An arginine projected from one strand of the target, a bacterial ACT domain-containing protein, with a phenylalanine and small polar side chains nearby. A 66-residue minibinder was modelled against this site. All structures and binding effects described here came from prediction and scoring of the complex, not from measurement.

Target sequence: MGVSQISVFIESRPGHMSRVLESFNEARVSVRGYSASDTGDYGIVRFIVDDPDKALSVLEQMGAAATKTEVLCLRLADKPGELARIMGIMARNNINVVYSYSLISTYIAISVKDLKAAEDILRGEPVELIEQSDLVGYFDSVEAQGNAPEEGR

Starting binder: DEELIKEYKQMAKNAARAKDYEKFLKYLTKRVKETKRKAGNKLDDDEVRLLMKVILKKYVKKVENQ

Computed backbone of the complex, before any changes:
Amino acid sequence: MGVSQISVFIESRPGHMSRVLESFNEARVSVRGYSASDTGDYGIVRFIVDDPDKALSVLEQMGAAATKTEVLCLRLADKPGELARIMGIMARNNINVVYSYSLISTYIAISVKDLKAAEDILRGEPVELIEQSDLVGYFDSVEAQGNAPEEGR
Amino acid sequence: DEELIKEYKQMAKNAARAKDYEKFLKYLTKRVKETKRKAGNKLDDDEVRLLMKVILKKYVKKVENQ
Repeated sequence: MGVSQISVFIESRPGHMSRVLESFNEARVSVRGYSASDTGDYGIVRFIVDDPDKALSVLEQMGAAATKTEVLCLRLADKPGELARIMGIMARNNINVVYSYSLISTYIAISVKDLKAAEDILRGEPVELIEQSDLVGYFDSVEAQGNAPEEGR
Repeated sequence: DEELIKEYKQMAKNAARAKDYEKFLKYLTKRVKETKRKAGNKLDDDEVRLLMKVILKKYVKKVENQ
């Protein structure tokens, strides 16, 4: 079940992240979360987006080395102790967490070694599993609410 | 790990057309280990596979430029 993550390996150069983000915006791909880290000769950037297949297509057209993988996505309520509670659930169930990062909204992305096993375990825990369809893009959200864009400027 | 080792060996077989199988295997192994270490061993399996492809592409280009 999880959500799709797009991982991009880039050589460390200024401006690469900005160019990717501009290309996503031009393609109307909404970034819901990201994580960036430096591994020396390469940078790695991870994206959670509303449309993973379109994001992957954009990156391929740019010649970027990218892959799609599945990660857990859980609701991370904005209150004290929630991160500790969720990570405690992961730890007591011996779920092998590879990495994690928060999204722009109240979600957390967690890479685990065995996604299906982790999902089966977590269905018995007091956590909210988020699906890819729950990640609505900005433009879709505005249209669903009936708001007209205020453009002309 | 056994699946990743199989993938290493398959990539090395593909690079055998470069007539440098053992040299490439050493290079790939070293670069993957260094990148994983610098990432704090926090790369998932799909990301490791992608890294192998990136390293292979660079190695082939380096050999062609000799």

In the starting model, binder E47 on helix 3 formed a salt bridge with that arginine, target R46, while binder L50 and L51 lay against target F9. Helix 2 met the target loop carrying T39 and D41, and the binder loop between these helices reached target R46 and Y99. Each round was compared with the baseline, the best design up to that point.

The first round, E47→N, was far inferior by the score. The glutamate had hydrogen-bonded to target Q5 and S7 and rested on S7 and I44, in addition to pairing with R46. Asparagine is shorter and uncharged, and with it the complex could not be placed with confidence, which suggested that the pose depended on this polar network.

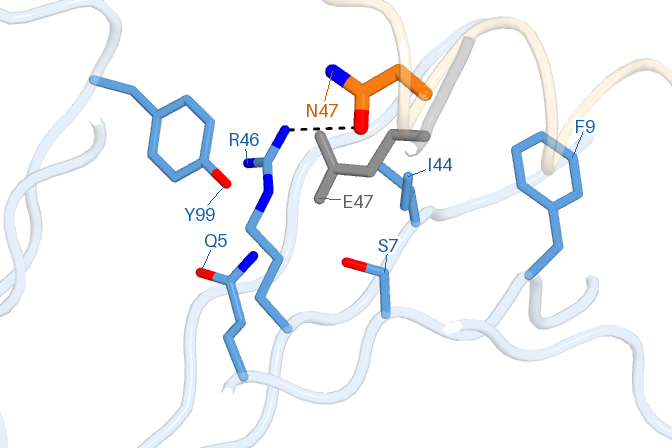
E47→N beside target Q5, S7 and R46, with the old side chain gray, the new one orange and target residues blue. Each close-up shows one of several predicted models, with close polar atoms joined by dashes; only those that persist from model to model count as bonds in the text.

D45→S left predicted binding essentially unchanged. At the start of helix 3, the aspartate had made a salt bridge with target K113, whereas serine had no lasting contact. That ion pair seemed to contribute little, as is common where water competes for both charges.

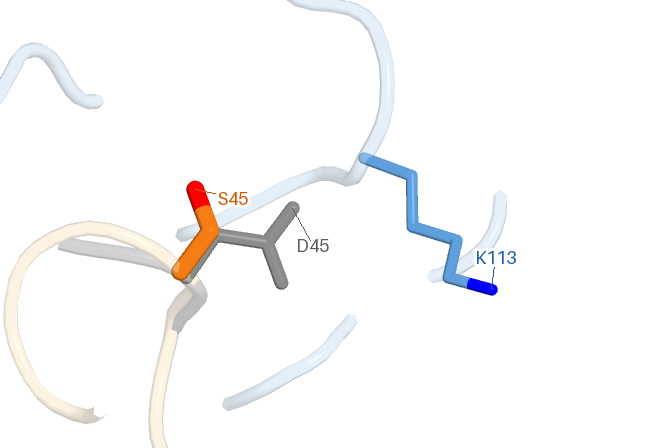
D45→S with target K113.

With E47→D, predicted affinity decreased. Aspartate kept the salt bridge to target R46, the hydrogen bond to S7 and the contact with I44, but lost the bond to Q5 and the packing on S7. The charge apparently preserved the pose, while a side chain one carbon shorter could not reach every partner.

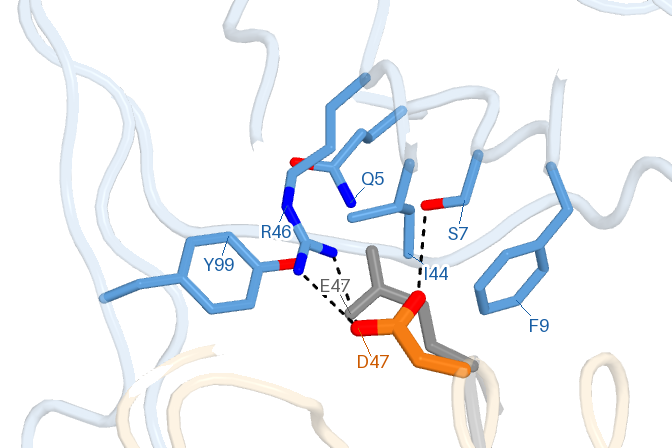
E47→D among target Q5, S7, I44 and R46.

The calculation was indifferent to D46→N. This helix 3 aspartate had leaned on target T69 and hydrogen-bonded to it. Asparagine bonded to the backbone of target K68 instead, and binder D44 picked up the T69 contacts, so the exchange may simply have balanced out.

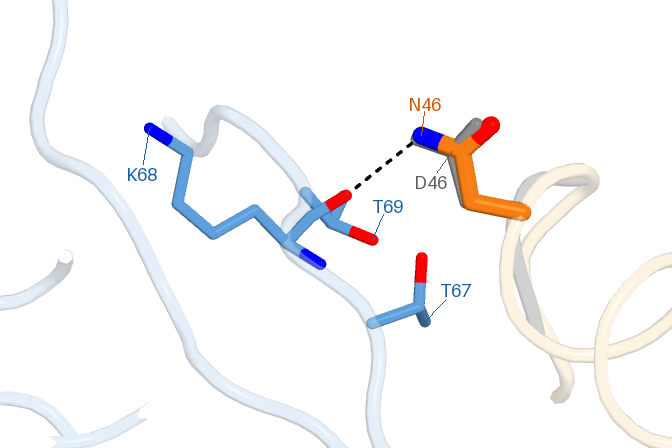
D46→N near target T67, K68 and T69.

L50→I scored about level with the baseline. From helix 3, both isomers covered target F9, A65, A66 and T67. This largely nonpolar patch appeared to accept either branching pattern in a side chain of that size.

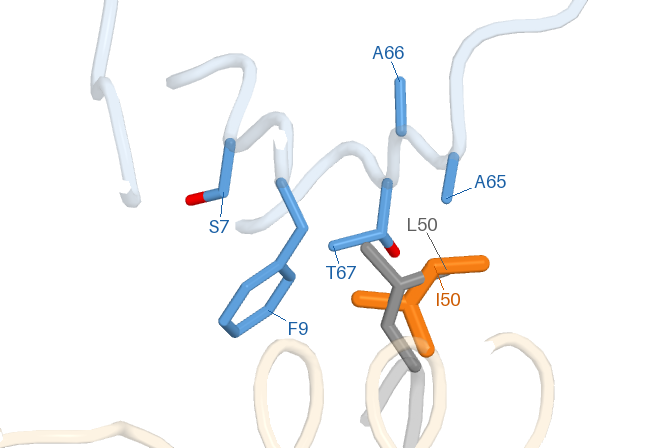
L50→I against target F9, A65, A66 and T67.

E47→Y was strongly disfavored by the calculation, and no reliable pose emerged. Tyrosine can form hydrogen bonds, but its bulky, neutral ring was probably a poor substitute for a carboxylate held among target Q5, S7 and R46.

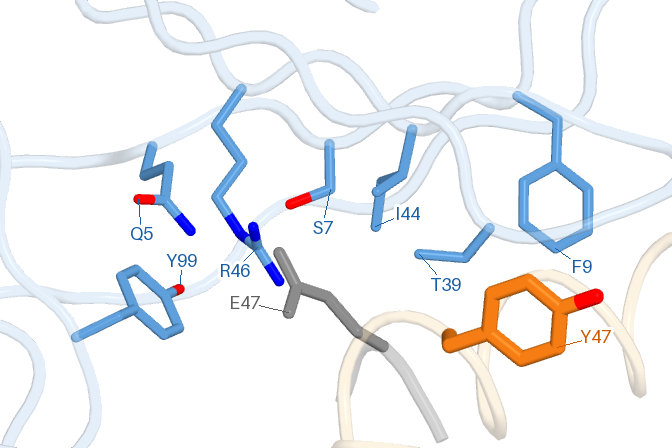
E47→Y with target Q5, S7, I44 and R46.

Predicted binding improved with A16→L + D44→N, and the pair became part of the baseline. Binder position 16, in a loop, had no persistent target contact with either side chain. In the loop before helix 3, D44 had hydrogen-bonded to target Y99 and packed on it, while N44 bonded to both Y99 and S111. An amide can donate as well as accept hydrogen bonds, which may suit these hydroxyls. Binder E47 also gained contacts with target Y99, and binder A39 with target T39. Neither replacement was tested alone, so the credit could not be divided.

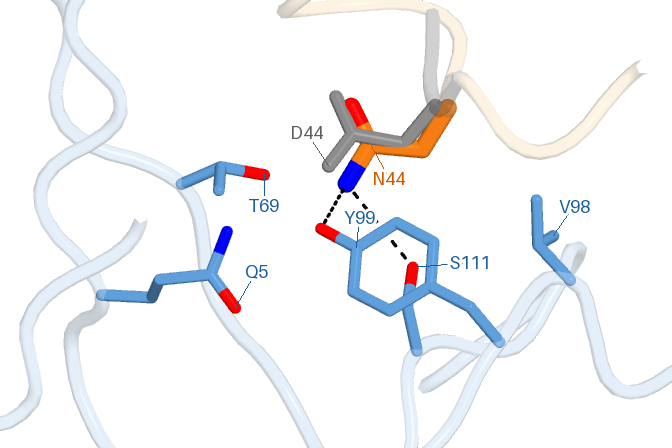
D44→N near target T69, Y99 and S111.

T35→Q made no appreciable difference to the score. On helix 2, threonine had rested against target T39, and glutamine hydrogen-bonded to it instead, while binder K58 engaged target Y42. The new polar contacts may have been worth no more than the packing given up.

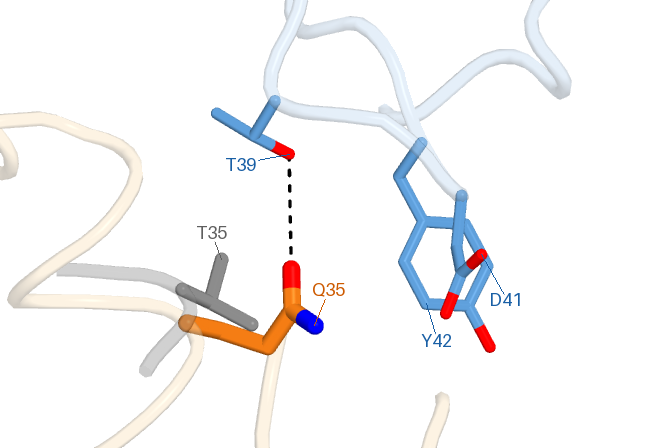
T35→Q beside target T39, D41 and Y42.

A39→F was superior by the score and was carried forward. The helix 2 alanine had touched only target T39. The phenyl ring spread across target F9, S37, D38, T39, Y42, G43 and I44, evidently occupying space that a methyl group had left open. Binder T35 gained packing on target Y42 and binder K38 a salt bridge to target D41, although binder V54 lost its contact with Y42.

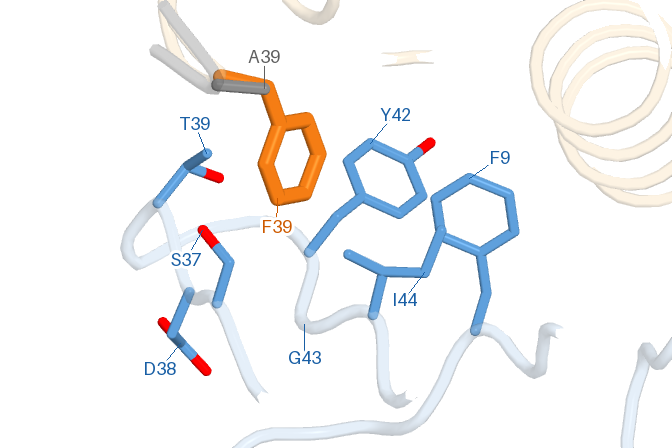
A39→F among target F9, S37, T39, Y42 and I44.

Predicted affinity fell with D45→N + L50→A. Binder N45 gave up the salt bridge to target K113, and A50 still touched target F9 and T67 but no longer reached A65 or A66. Binder F39 also came off target F9, and binder N44 lost its bond to target S111. Since serine had been tolerated at position 45, the smaller side chain at 50 was the likelier cause, though this round did not isolate it.

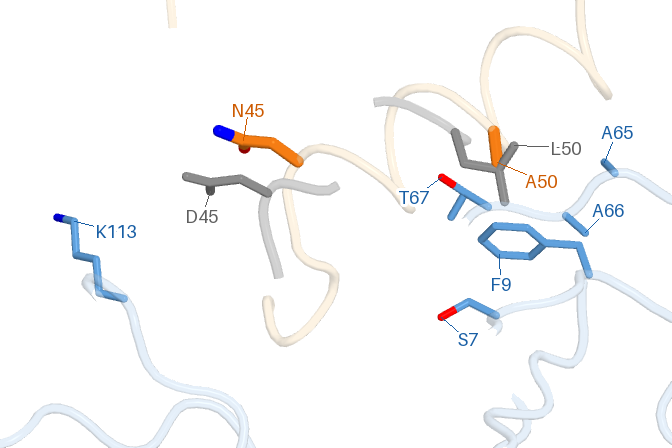
L50→A and D45→N with target F9, A65, A66, T67 and K113.

L43→N sharply reduced predicted binding. This loop leucine had only grazed target F9, I44, R46 and V98. Asparagine added a hydrogen bond to target R46, yet on helix 2, T35 lost its packing on target Y42, K38 on target T39, and F39 on target F9. The leucine may have supported the hydrophobic cluster that positioned the helix, a role its light target contacts would understate.

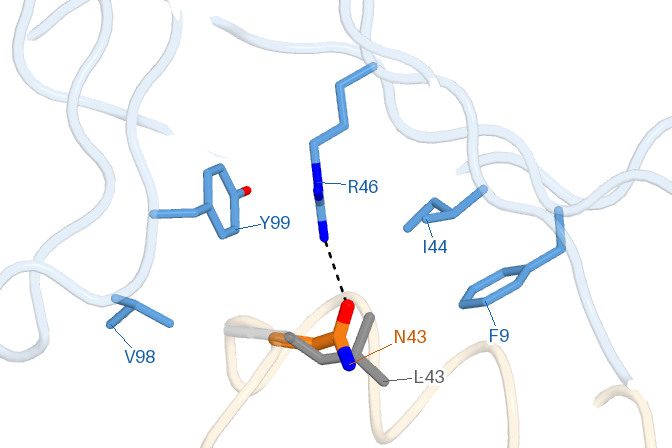
L43→N near target F9, I44, R46 and V98.

The calculation went heavily against N44→W. In the current baseline, the asparagine hydrogen-bonded to target T69, Y99 and S111. Tryptophan held no stable contact, and the binder adopted a different pose, presumably because a large indole could not fit where the small amide had sat.

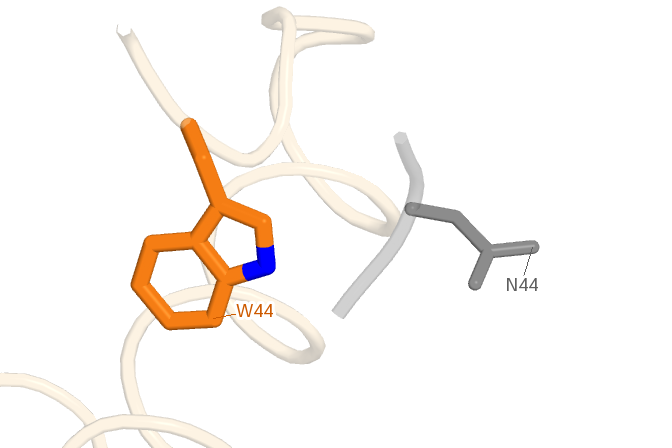
N44→W with the old binder laid onto the new pose and no target residue close enough to be drawn.

K42→I + D45→N was inferior by the score. Binder loop position 42 kept its hydrogen bond to target R46, a backbone interaction, but isoleucine lacked the lysine's packing on target Y99. N45 again made no link to target K113. Binder N44 lost its bond to target S111, D46 its packing on target T69, and E47 its bond to target Y99. A branched residue may have shifted the loop, but the two replacements could not be separated.

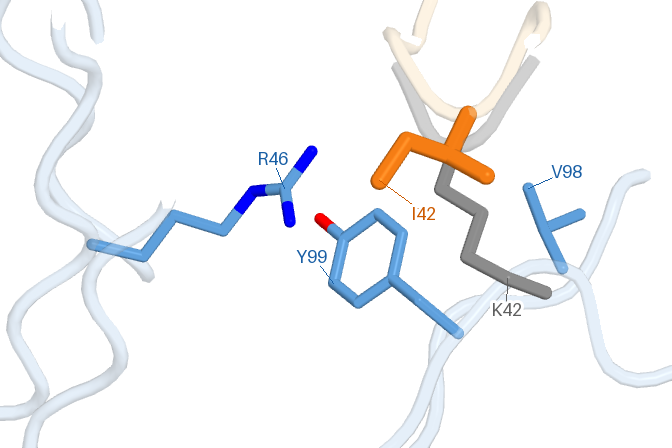
K42→I beside target R46, V98 and Y99.

Y8→F increased predicted affinity and joined the baseline. Neither aromatic residue on helix 1 was in regular contact with the target, and the only gain noted was binder V54 packing on target F9. Removing the hydroxyl might have adjusted the binder's own helix packing, but the contacts did not explain the result.

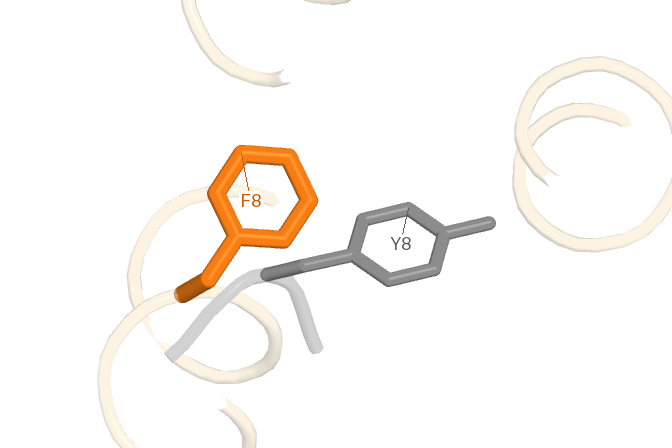
Y8→F with the old binder laid onto the new pose and no target residue close enough to be drawn.

Predicted binding held steady with I55→L. Both side chains on helix 3 merely brushed target Y42. Binder K58 gained a hydrogen bond to that tyrosine while binder L51 lost its packing there, consistent with a minor rearrangement at the edge of the interface.

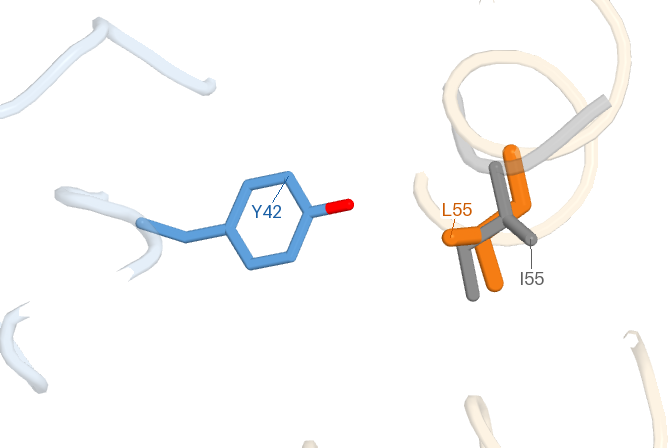
I55→L next to target Y42.

F39→V was disfavored by the calculation. The ring had covered target F9, S37, T39, Y42 and I44, whereas valine, like the original alanine, reached only T39. The contacts of binder T35 with target Y42 and binder K38 with target D41 also disappeared. Hydrophobic character alone seemed insufficient without the ring's size and reach.

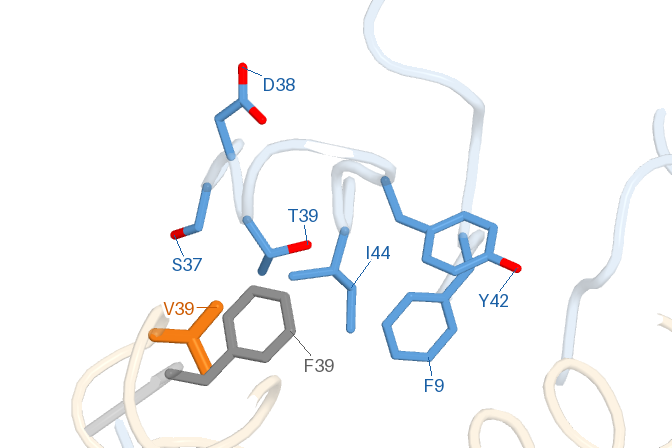
F39→V among target F9, S37, T39, Y42 and I44.

A large drop in predicted affinity followed E47→L. By then the glutamate bonded to target Y99 as well as Q5, S7 and R46. Leucine could supply none of those polar interactions, and the model found no dependable pose. Every uncharged residue tried here had ended that way, pointing to the carboxylate as the anchor.

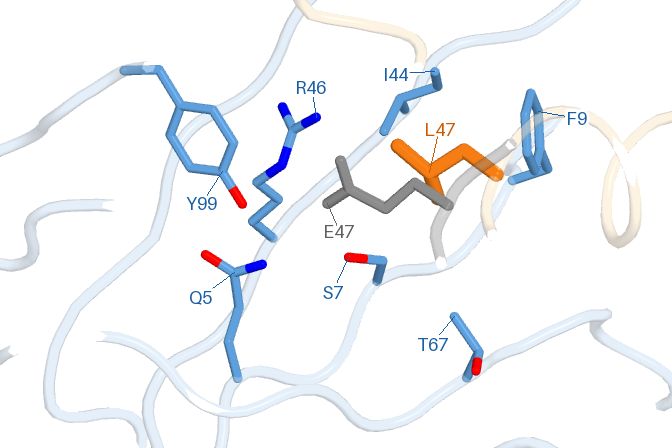
E47→L with target Q5, S7, R46 and Y99.

K38→R + N44→S reduced predicted binding. On helix 2, arginine reproduced the lysine's packing on target T39 and its salt bridge with D41. Serine only skimmed target T69, Y99 and S111, where asparagine had formed hydrogen bonds, and binder K42 slipped off Y99. The contacts suggested that serine was too short, although an effect of the arginine could not be excluded.

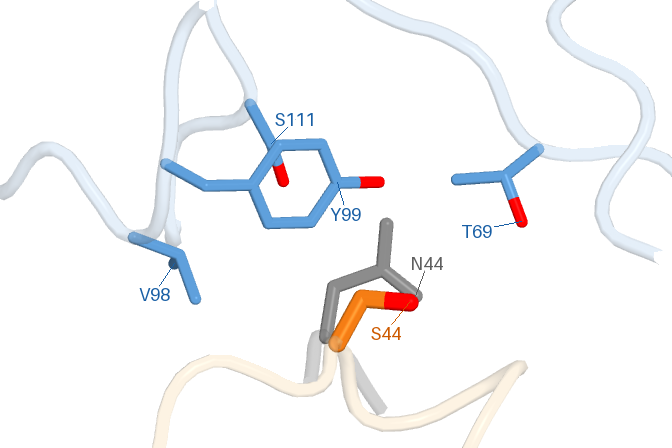
N44→S near target T69, Y99 and S111.

R31→I + D45→E proved far inferior by the score. On helix 2, isoleucine abolished the arginine's salt bridge with target D41. Binder D45 had by then been only in marginal contact with target K113, and glutamate had no consistent partner. Binder T35 and F39 both lost target Y42, and F39 also lost S37. The R31 ion pair plausibly held helix 2 against the target loop, though neither replacement was tested singly.

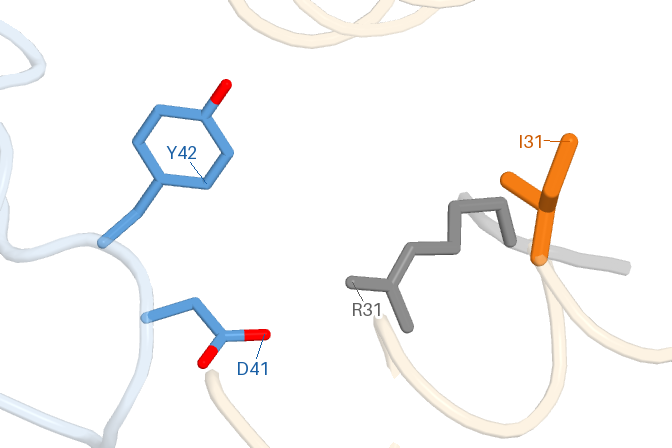
R31→I beside target D41 and Y42.

The best design overall carried Y8→F + A16→L + A39→F + D44→N. It was far superior to the starting binder by the score, and its interface was predicted with confidence.

Final binder: DEELIKEFKQMAKNALRAKDYEKFLKYLTKRVKETKRKFGNKLNDDEVRLLMKVILKKYVKKVENQ

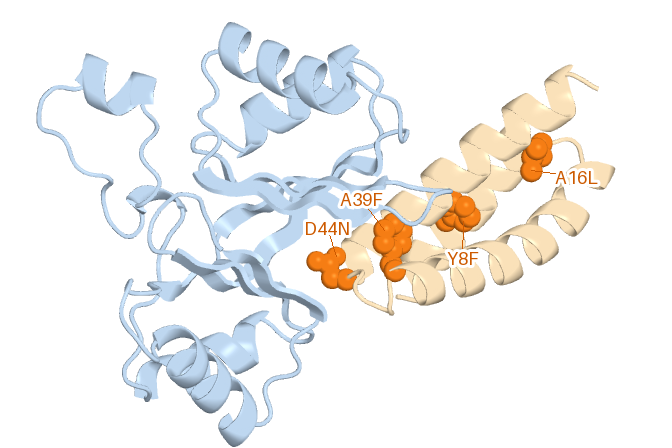
The whole final complex, with the target pale blue, the binder pale orange and the side chains that differ from the start as orange spheres.

The predictions favored a binder built around glutamate at position 47, long enough to join target R46 with Q5, S7 and Y99. Beside that anchor they favored a hydrophobic cluster around target F9 and Y42: phenylalanine at binder position 39, leucine or isoleucine at 50, and leucine at 43, accompanied by L51 and V54. The best model also had asparagine at binder position 44 among the hydroxyls of target T69, Y99 and S111, K42 against target Y99, and basic residues at 31 and 38 facing target D41, though support for these choices came mostly from paired replacements. Phenylalanine at binder position 8 was favored for reasons that remained unclear, while positions 35, 45, 46 and 55 each tolerated the single replacement tried. The calculations argued against shortening or neutralizing position 47, shrinking 39, making 43 polar or putting a bulky ring at 44, and less directly against alanine at 50, serine at 44 or removing the charge at 31.